# Shaping a nanobody against a Staphylococcus transcriptional regulator

The target is a transcriptional regulator from Staphylococcus, possibly just one domain of it. The binder is a 113-residue nanobody.

Target sequence: MDSQSIFNHLTAIYRPYTKFFQPVFEEFDVYPAQWLVLKDIAQNAPTTLVQISKRRAIEKPTTRKILKVLSDKSLLTIELGEDKREKLLSFSEKGQQLYGAINTRICDVQDKIIENTGLSDDELNYAIQVIQKIHEQIINMEE

Starting nanobody: QVQLVESGGGLVQPGRSLRLSCAASGYTFAFANVAWYRQAPGKQRELVASIRGDDKTKYADSVKGRFTISRDNGKNTVYLQMNSLKPEDTAVYYCNVDNSSYWGQGTQVTVSS

A model of the two together, with the target as the first chain:
Amino acid sequence: MDSQSIFNHLTAIYRPYTKFFQPVFEEFDVYPAQWLVLKDIAQNAPTTLVQISKRRAIEKPTTRKILKVLSDKSLLTIELGEDKREKLLSFSEKGQQLYGAINTRICDVQDKIIENTGLSDDELNYAIQVIQKIHEQIINMEE
Amino acid sequence: QVQLVESGGGLVQPGRSLRLSCAASGYTFAFANVAWYRQAPGKQRELVASIRGDDKTKYADSVKGRFTISRDNGKNTVYLQMNSLKPEDTAVYYCNVDNSSYWGQGTQVTVSS
Repeated sequence: MDSQSIFNHLTAIYRPYTKFFQPVFEEFDVYPAQWLVLKDIAQNAPTTLVQISKRRAIEKPTTRKILKVLSDKSLLTIELGEDKREKLLSFSEKGQQLYGAINTRICDVQDKIIENTGLSDDELNYAIQVIQKIHEQIINMEE
Repeated sequence: QVQLVESGGGLVQPGRSLRLSCAASGYTFAFANVAWYRQAPGKQRELVASIRGDDKTKYADSVKGRFTISRDNGKNTVYLQMNSLKPEDTAVYYCNVDNSSYWGQGTQVTVSS
């Protein structure tokens, strides 16, 4: 097995995969970058602008603009942290509803893609473990 | 702060039933994807059951027909009804929301004579 082959396939999947979500984003009037921030909040709340910026590799001014749009739509709650200098971001109830609706449509797309492959649960679980191991190795090398 | 609390575990004989609960604070389950995982000593954490925000469910083959995942939005709680328990079901059970980094302490289930 050639190491380059794994990474070539991972990169070849990403762009066609994300294009399947364009109709979902249009339906909910959400841009791809806003979705990345919503997803980050779902996975990491309570979180901060700085943490979102780092995890998503989005510059702080751009992250701030996205959070402003989300906040203006009443999708976020903001609380002061223990030292009162950091703002902790979480979803409002409206934000959770929007995230859940978009995520359901994304799950429908993902389920359709996987079902059409004919892959078994065992094959999928093994693939997940392989990808997780590679991901963990890359993260450890960044330190 | 989002906190997940698993409960309902215990020591039971094979063939008996348990109902696990996952309660959240700081997060509303009503629209979330919630999953139960389990981890036996020396083994990897594995998916047991999941429920999507639209209530579509999935189960691992090893528990299909015996376990049922459900949601009570009024109590902000997700349940795992575990029937016909086997010694192989012995593990610490964890819930997880939206594939997040948040994990509770888990609840121990031990099935033995």

The site is mostly helical. It includes target A42 to P46, where a helix runs into a loop, and a helical stretch from E93 to D111. Residues are numbered sequentially along each chain, not by an antibody scheme, and CDR1 to CDR3 are the nanobody's binding loops. Every structure here is modelled, and every effect on binding is a computational judgement of that modelled interface, not a measurement.

Each variant is built on and compared with the working design, the best one so far.

## 1. S101A

Problem: Binder S101, in CDR3, only grazes target Q43 and N44. What happens if it becomes alanine?

Solution: Predicted affinity rises, and S101A joins the working design. A101 forms a backbone-to-backbone hydrogen bond with target Q43. Losing the hydroxyl may let the loop settle where the main chains can pair.

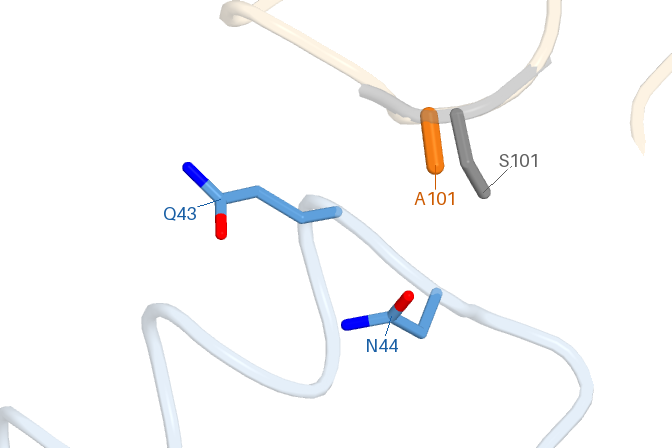
S101A beside target Q43 and N44, with the old side chain gray, the new one orange and target residues blue. The close-ups each come from a single predicted structure, whose polar contacts are dashed; a bond that most other predictions lack is treated as absent in the text.

## 2. R52H and K58Q

Problem: In CDR2, R52 forms salt bridges with target D108 and D111 and rests against C107, while K58 pairs with D111. Can histidine and glutamine stand in?

Solution: Predicted affinity falls sharply, and the variant cannot be placed reliably on the target. Both changes remove positive charge facing an acidic patch, a likely cause, though their shares cannot be separated.

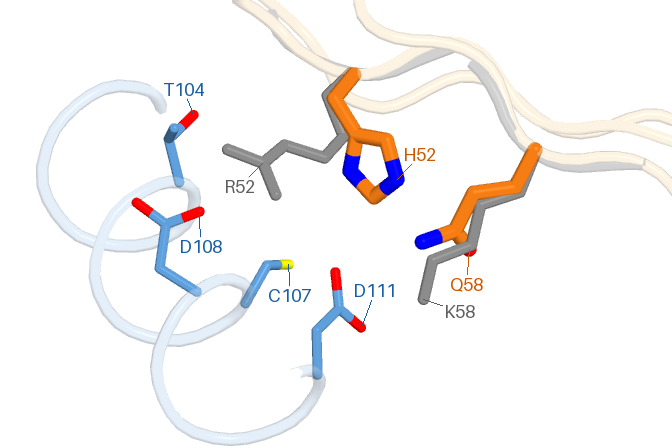
R52H and K58Q overlaid on the earlier pose, near target C107, D108 and D111.

## 3. R52K

Problem: How does lysine do in place of R52, with its salt bridges to target D108 and D111?

Solution: The result is a large fall in predicted affinity, again without a trustworthy pose. Charge alone seems insufficient. Arginine's broad, flat guanidinium group can probably span the aspartates in a way that lysine's compact tip cannot.

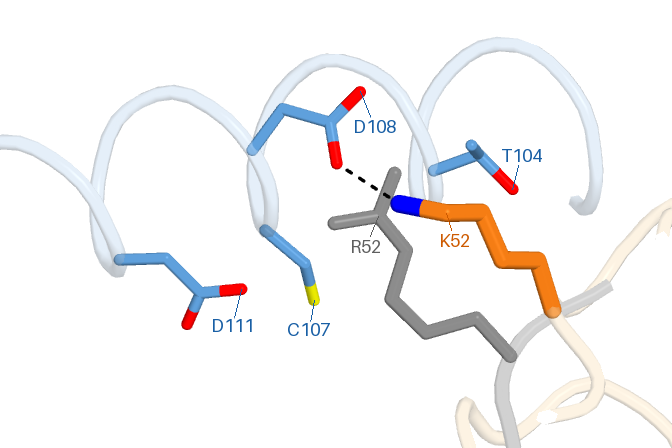
R52K with target T104, C107, D108 and D111.

## 4. A101P

Problem: Binder A101 hydrogen-bonds through its backbone to target Q43. What does proline do here?

Solution: Predicted affinity falls. The nanobody shifts, P101 lies against target H135, and binder Y102 loses its bond to target N44. Proline has no backbone NH and restricts the loop's shape, and either could disrupt the pairing with Q43.

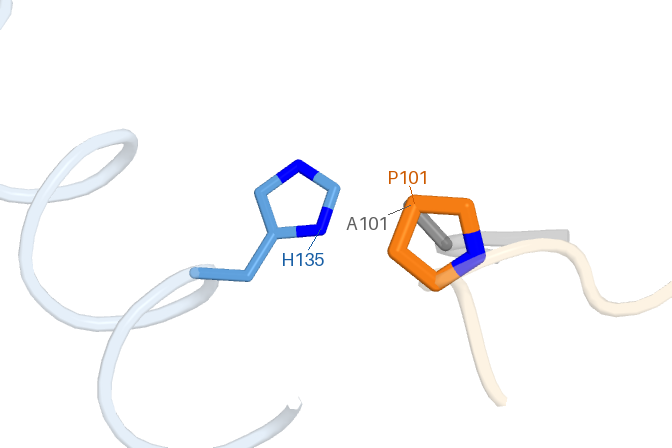
A101P near target H135, with the old binder laid onto the new pose.

## 5. F31A

Problem: F31, in CDR1, leans on target Q97. What follows from trimming it to alanine?

Solution: Predicted affinity falls steeply, and no binding arrangement emerges with confidence. The ring probably supplies a broad surface against the helix that a methyl group cannot match.

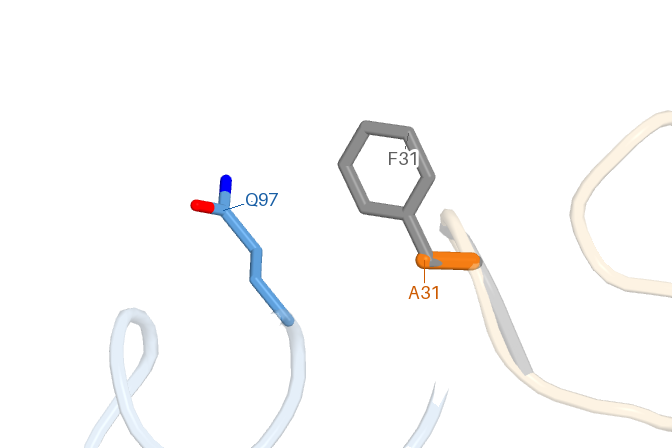
F31A overlaid on the earlier pose, beside target Q97.

## 6. A32F

Problem: A32, also in CDR1, has no consistent contact with the target. How does phenylalanine fare there?

Solution: Predicted affinity rises, so the working design now carries S101A and A32F. The new ring nestles against target Q96 and Y99, and binder F31 also reaches Q96, although R52 leaves target C107. The ring likely fills space that alanine leaves empty.

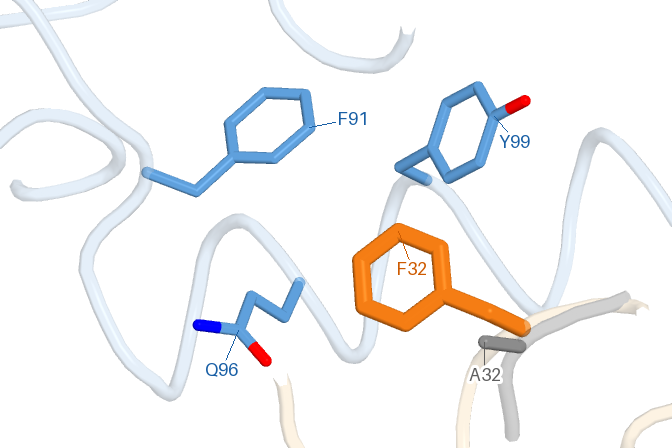
A32F with target F91, Q96 and Y99.

## 7. N33S

Problem: N33, in CDR1, just brushes target N103 and C107. What if it shrinks to serine?

Solution: Predicted affinity falls a long way. S33 still skims N103, while distant binder Y102 loses its bond to the target N44 backbone. These contacts hardly explain so large an effect, though asparagine may help hold the binder's loops in shape.

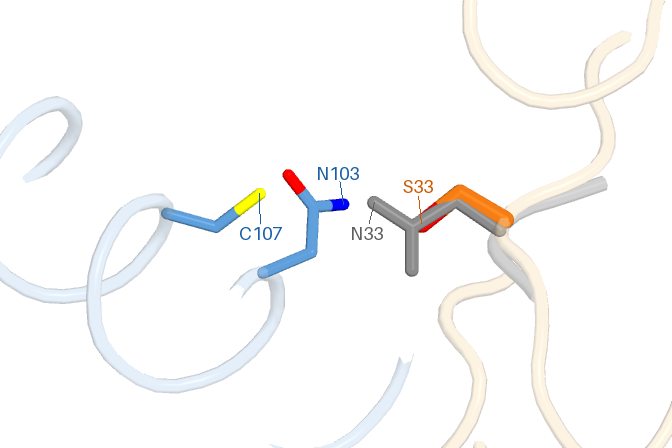
N33S with target N103 and C107.

## 8. Y27M and R52Q

Problem: Y27, in CDR1, hydrogen-bonds to the backbone of target A42, and R52 bridges target D108 and D111. What do methionine and glutamine offer?

Solution: This variant brings a large fall in predicted affinity. M27 merely grazes target Q96, and Q52 sits loosely by the aspartates. Methionine lacks the hydroxyl and glutamine lacks the charge, so either change could be responsible.

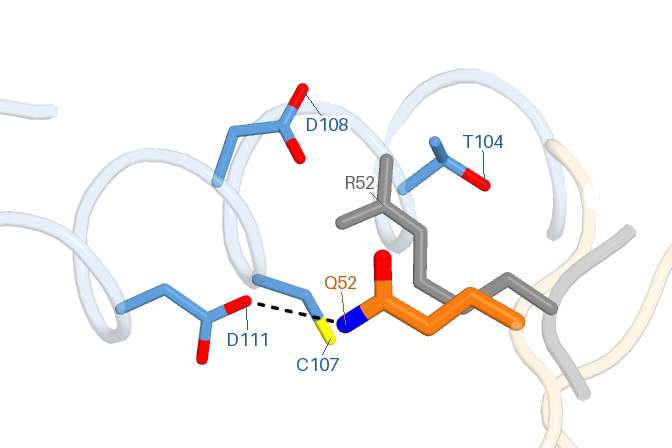
R52Q with target C107, D108 and D111.

## 9. T28N and F32A

Problem: In CDR1, the T28 backbone hydrogen-bonds to target Q96, and F32 lies against Q96 and Y99. How do asparagine and a return to alanine play out?

Solution: Predicted affinity falls heavily. The pose shifts, N28 pairs with the backbone of target Q43, and binder A101 loses its own bond there. A32 has no lasting contact. Removing the ring plausibly contributes, consistent with variant 6, but T28N may matter too.

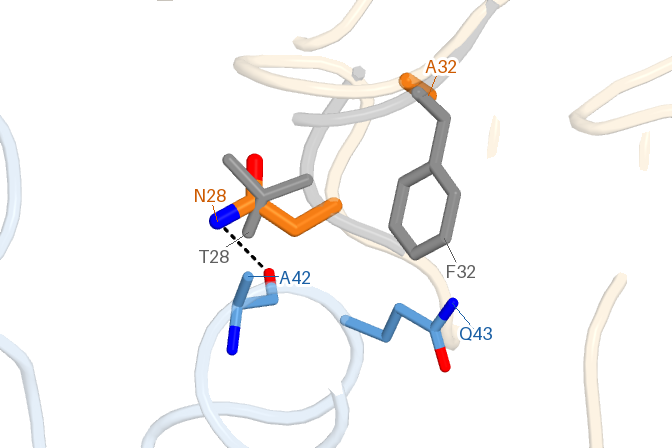
T28N and F32A, with target A42 and Q43 drawn and the old binder laid onto the new pose.

## 10. N33Q and R52N

Problem: Binder N33 lightly touches target N103 and C107, and R52 pairs with target D108 and D111. What comes of glutamine at 33 and asparagine at 52?

Solution: A large fall in predicted affinity follows. Q33 only skims C107, and the short, neutral N52 makes no dependable contact. The lost salt bridges are a likely cause, but position 33 has also proved sensitive.

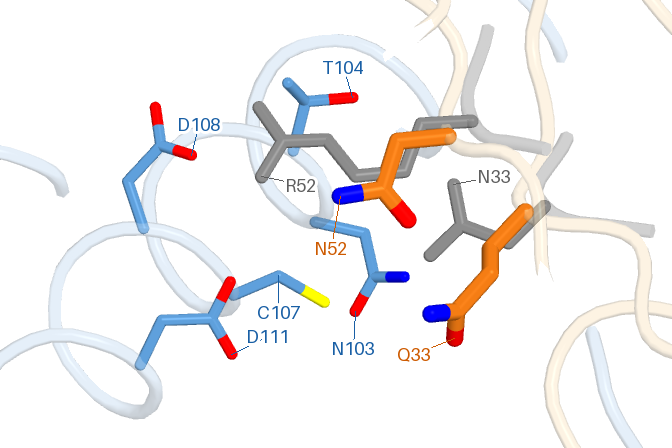
N33Q and R52N with target N103, C107, D108 and D111.

## 11. Y27E and S100T

Problem: Binder Y27 bonds to the backbone of target A42, and S100, in CDR3, to that of Q43. What happens with glutamate and threonine?

Solution: Predicted affinity falls markedly. The nanobody adopts a different pose, with E27 faintly touching target A45 and S90, and T100 near H135. The original bonds may help fix the binder's orientation, but neither change is tested alone.

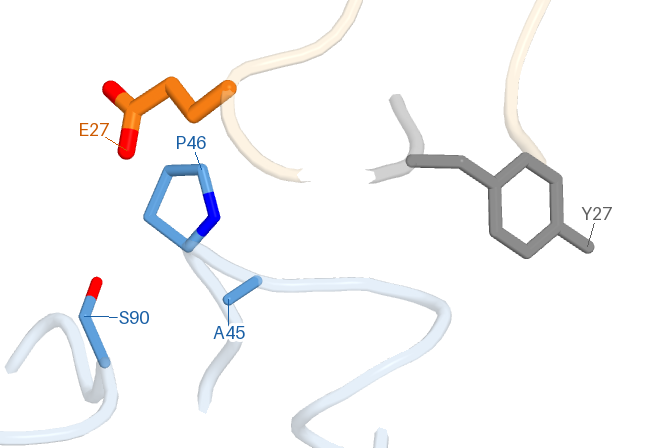
Y27E with target A45, P46 and S90, the old binder laid onto the new pose.

## 12. F31H

Problem: Binder F31 now rests against target E93, Q96 and Q97. How does histidine compare?

Solution: Predicted affinity holds about level, and the working design keeps F31. H31 preserves the packing with Q96 and Q97 and hydrogen-bonds to E93. Unlike alanine, it retains a flat ring, and the new bond may offset its smaller, more polar surface.

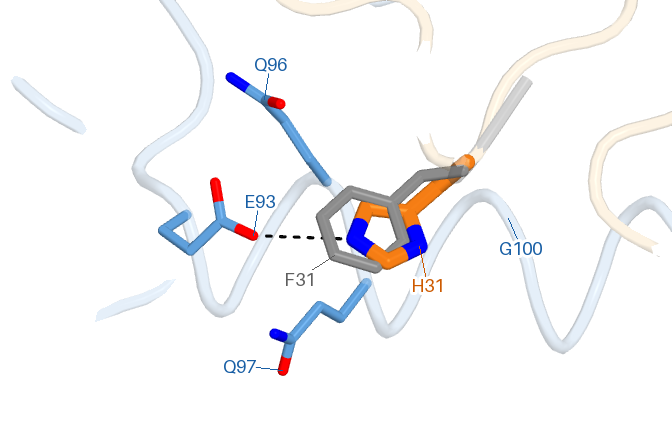
F31H with target E93, Q96 and Q97.

## 13. K58Y

Problem: Binder K58 forms a salt bridge with target D111. What does tyrosine make of that position?

Solution: Predicted affinity falls, and Y58 finds no steady partner. The charge pair apparently contributes even though binder R52 also serves D111.

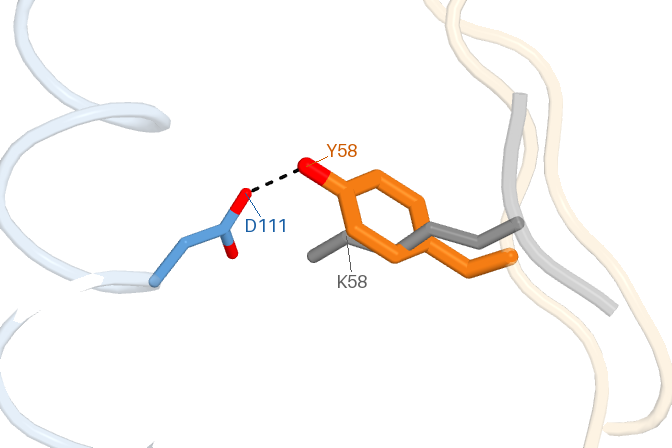
K58Y beside target D111.

## 14. F32D and K58L

Problem: Binder F32 sits against target Q96 and Y99, and K58 pairs with target D111. How do aspartate and leucine perform?

Solution: Predicted affinity falls drastically, leaving no reliable pose. Aspartate puts a charge where a ring packs, and leucine cannot form a salt bridge. Both probably cost something, judging from variants 6 and 13.

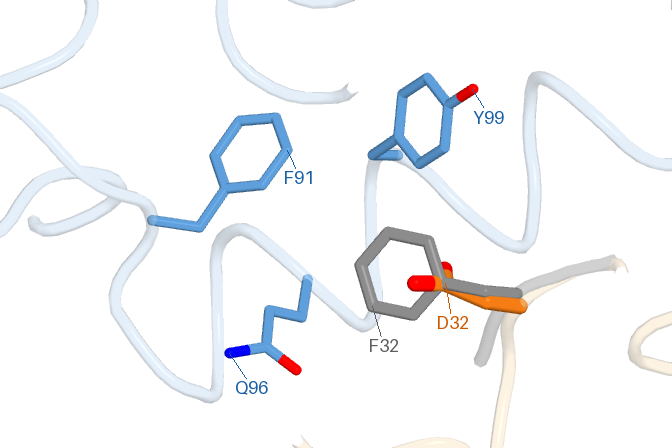
F32D overlaid on the earlier pose, with target F91, Q96 and Y99.

## 15. Y102F

Problem: Y102, in CDR3, hydrogen-bonds to the backbone of target N44 and presses against N44 and A45. What if its hydroxyl goes?

Solution: Predicted affinity is essentially unchanged, and Y102 stays. F102 still lies against N44, without the hydrogen bond. That bond may be worth little more than one to water.

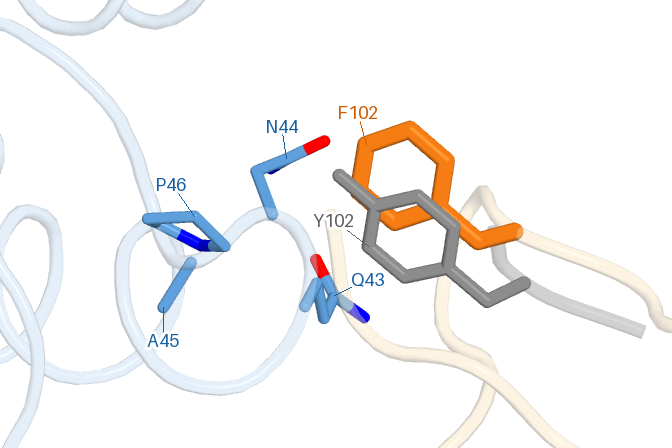
Y102F with target Q43, N44, A45 and P46.

## 16. T28I and D54P

Problem: The backbone of binder T28 bonds to target Q96, and D54, in CDR2, grazes target T104. What do isoleucine and proline bring?

Solution: Predicted affinity falls substantially. Neither new residue keeps a target contact, the pose shifts, and binder F32 leaves target Q96 and Y99. Isoleucine could disturb CDR1, or proline could distort CDR2.

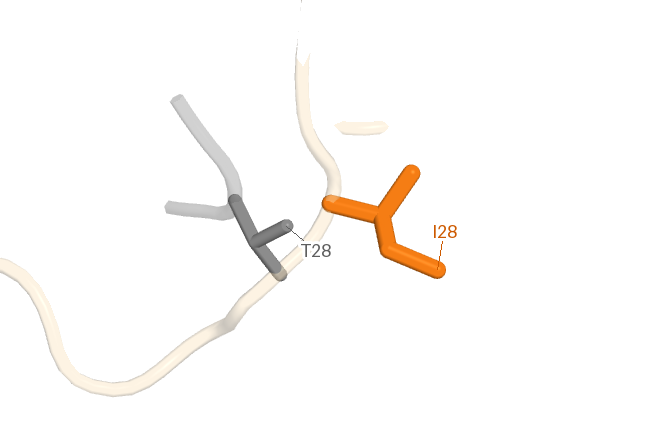
T28I with the old binder laid onto the new pose, and no target residue near enough to draw.

## 17. R52Y

Problem: Binder R52 engages target D108 and D111. How does a large aromatic side chain serve instead?

Solution: The fall in predicted affinity is large. Y52 packs against target C107 but cannot form the salt bridges. Together with the lysine result, this suggests that the position needs both arginine's charge and its shape.

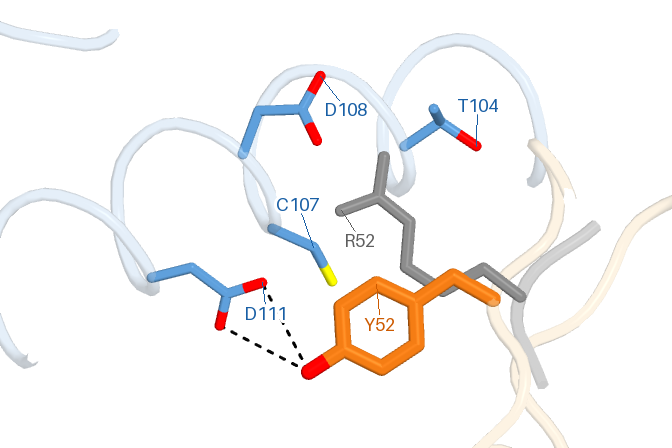
R52Y with target C107, D108 and D111.

## 18. F31Y and Y102R

Problem: Binder F31 contacts target E93, Q96 and Q97, while Y102 bonds to the target N44 backbone and touches A45. What happens with tyrosine at 31 and arginine at 102?

Solution: Predicted affinity rises, and both changes enter the working design. Y31 keeps the ring's packing and adds a hydrogen bond to E93. R102 bonds to the backbone of target N44, A45 and P46, plausibly because arginine suits the exposed carbonyls at a helix end. Neither change can be credited alone.

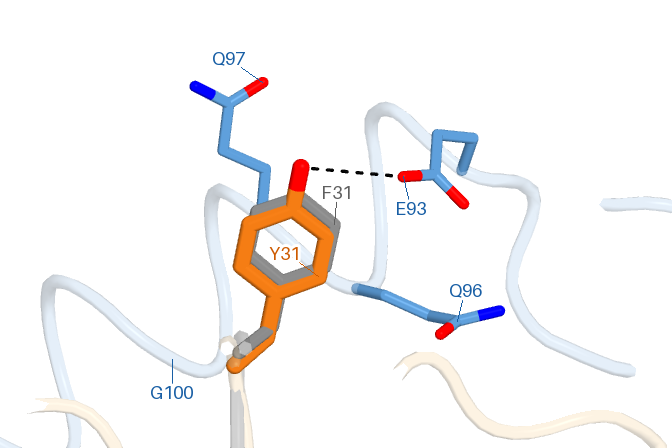
F31Y with target E93, Q96 and Q97.

## What this target wants

The best design overall combines F31Y, A32F, S101A and Y102R. Its predicted affinity is far above that of the starting nanobody, and its modelled interface is moderately confident.

Final nanobody: QVQLVESGGGLVQPGRSLRLSCAASGYTFAYFNVAWYRQAPGKQRELVASIRGDDKTKYADSVKGRFTISRDNGKNTVYLQMNSLKPEDTAVYYCNVDNSARWGQGTQVTVSS

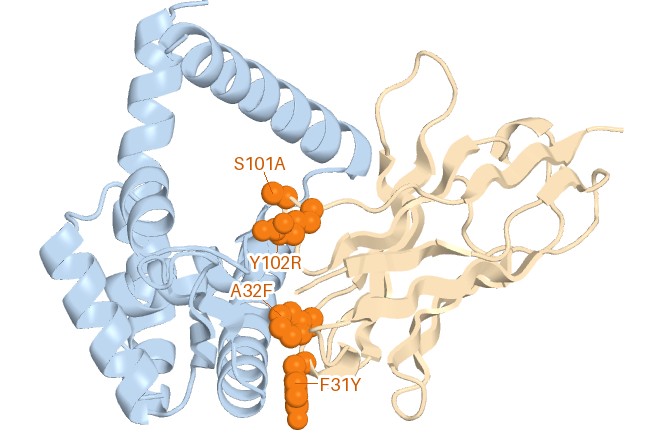
The final complex, with the target pale blue, the binder pale orange and the changed side chains as orange spheres.

The predictions favor positive charge facing target D108 and D111, specifically arginine at binder position 52, supported by lysine at 58. K56 also pairs with D111, though no variant tests it.

Further along that helix, they favor rings in CDR1. Binder position 31 lies against target E93, Q96 and Q97 and accepts phenylalanine, histidine or tyrosine. Phenylalanine at 32 covers target Q96 and Y99.

At target A42 to P46, the favored design grips the backbone through binder Y27, S100, A101 and R102. Alanine outperforms serine at 101, while 102 tolerates several large side chains.

The predictions argue against replacing binder R52, even with lysine, removing the charge at 58, trimming the rings at 31 or 32, or placing proline at 101. They also favor keeping N33 despite its faint contacts. Y27, T28, D54 and S100 change only in paired variants, all with lower predicted affinity, so leaving them alone is the cautious choice.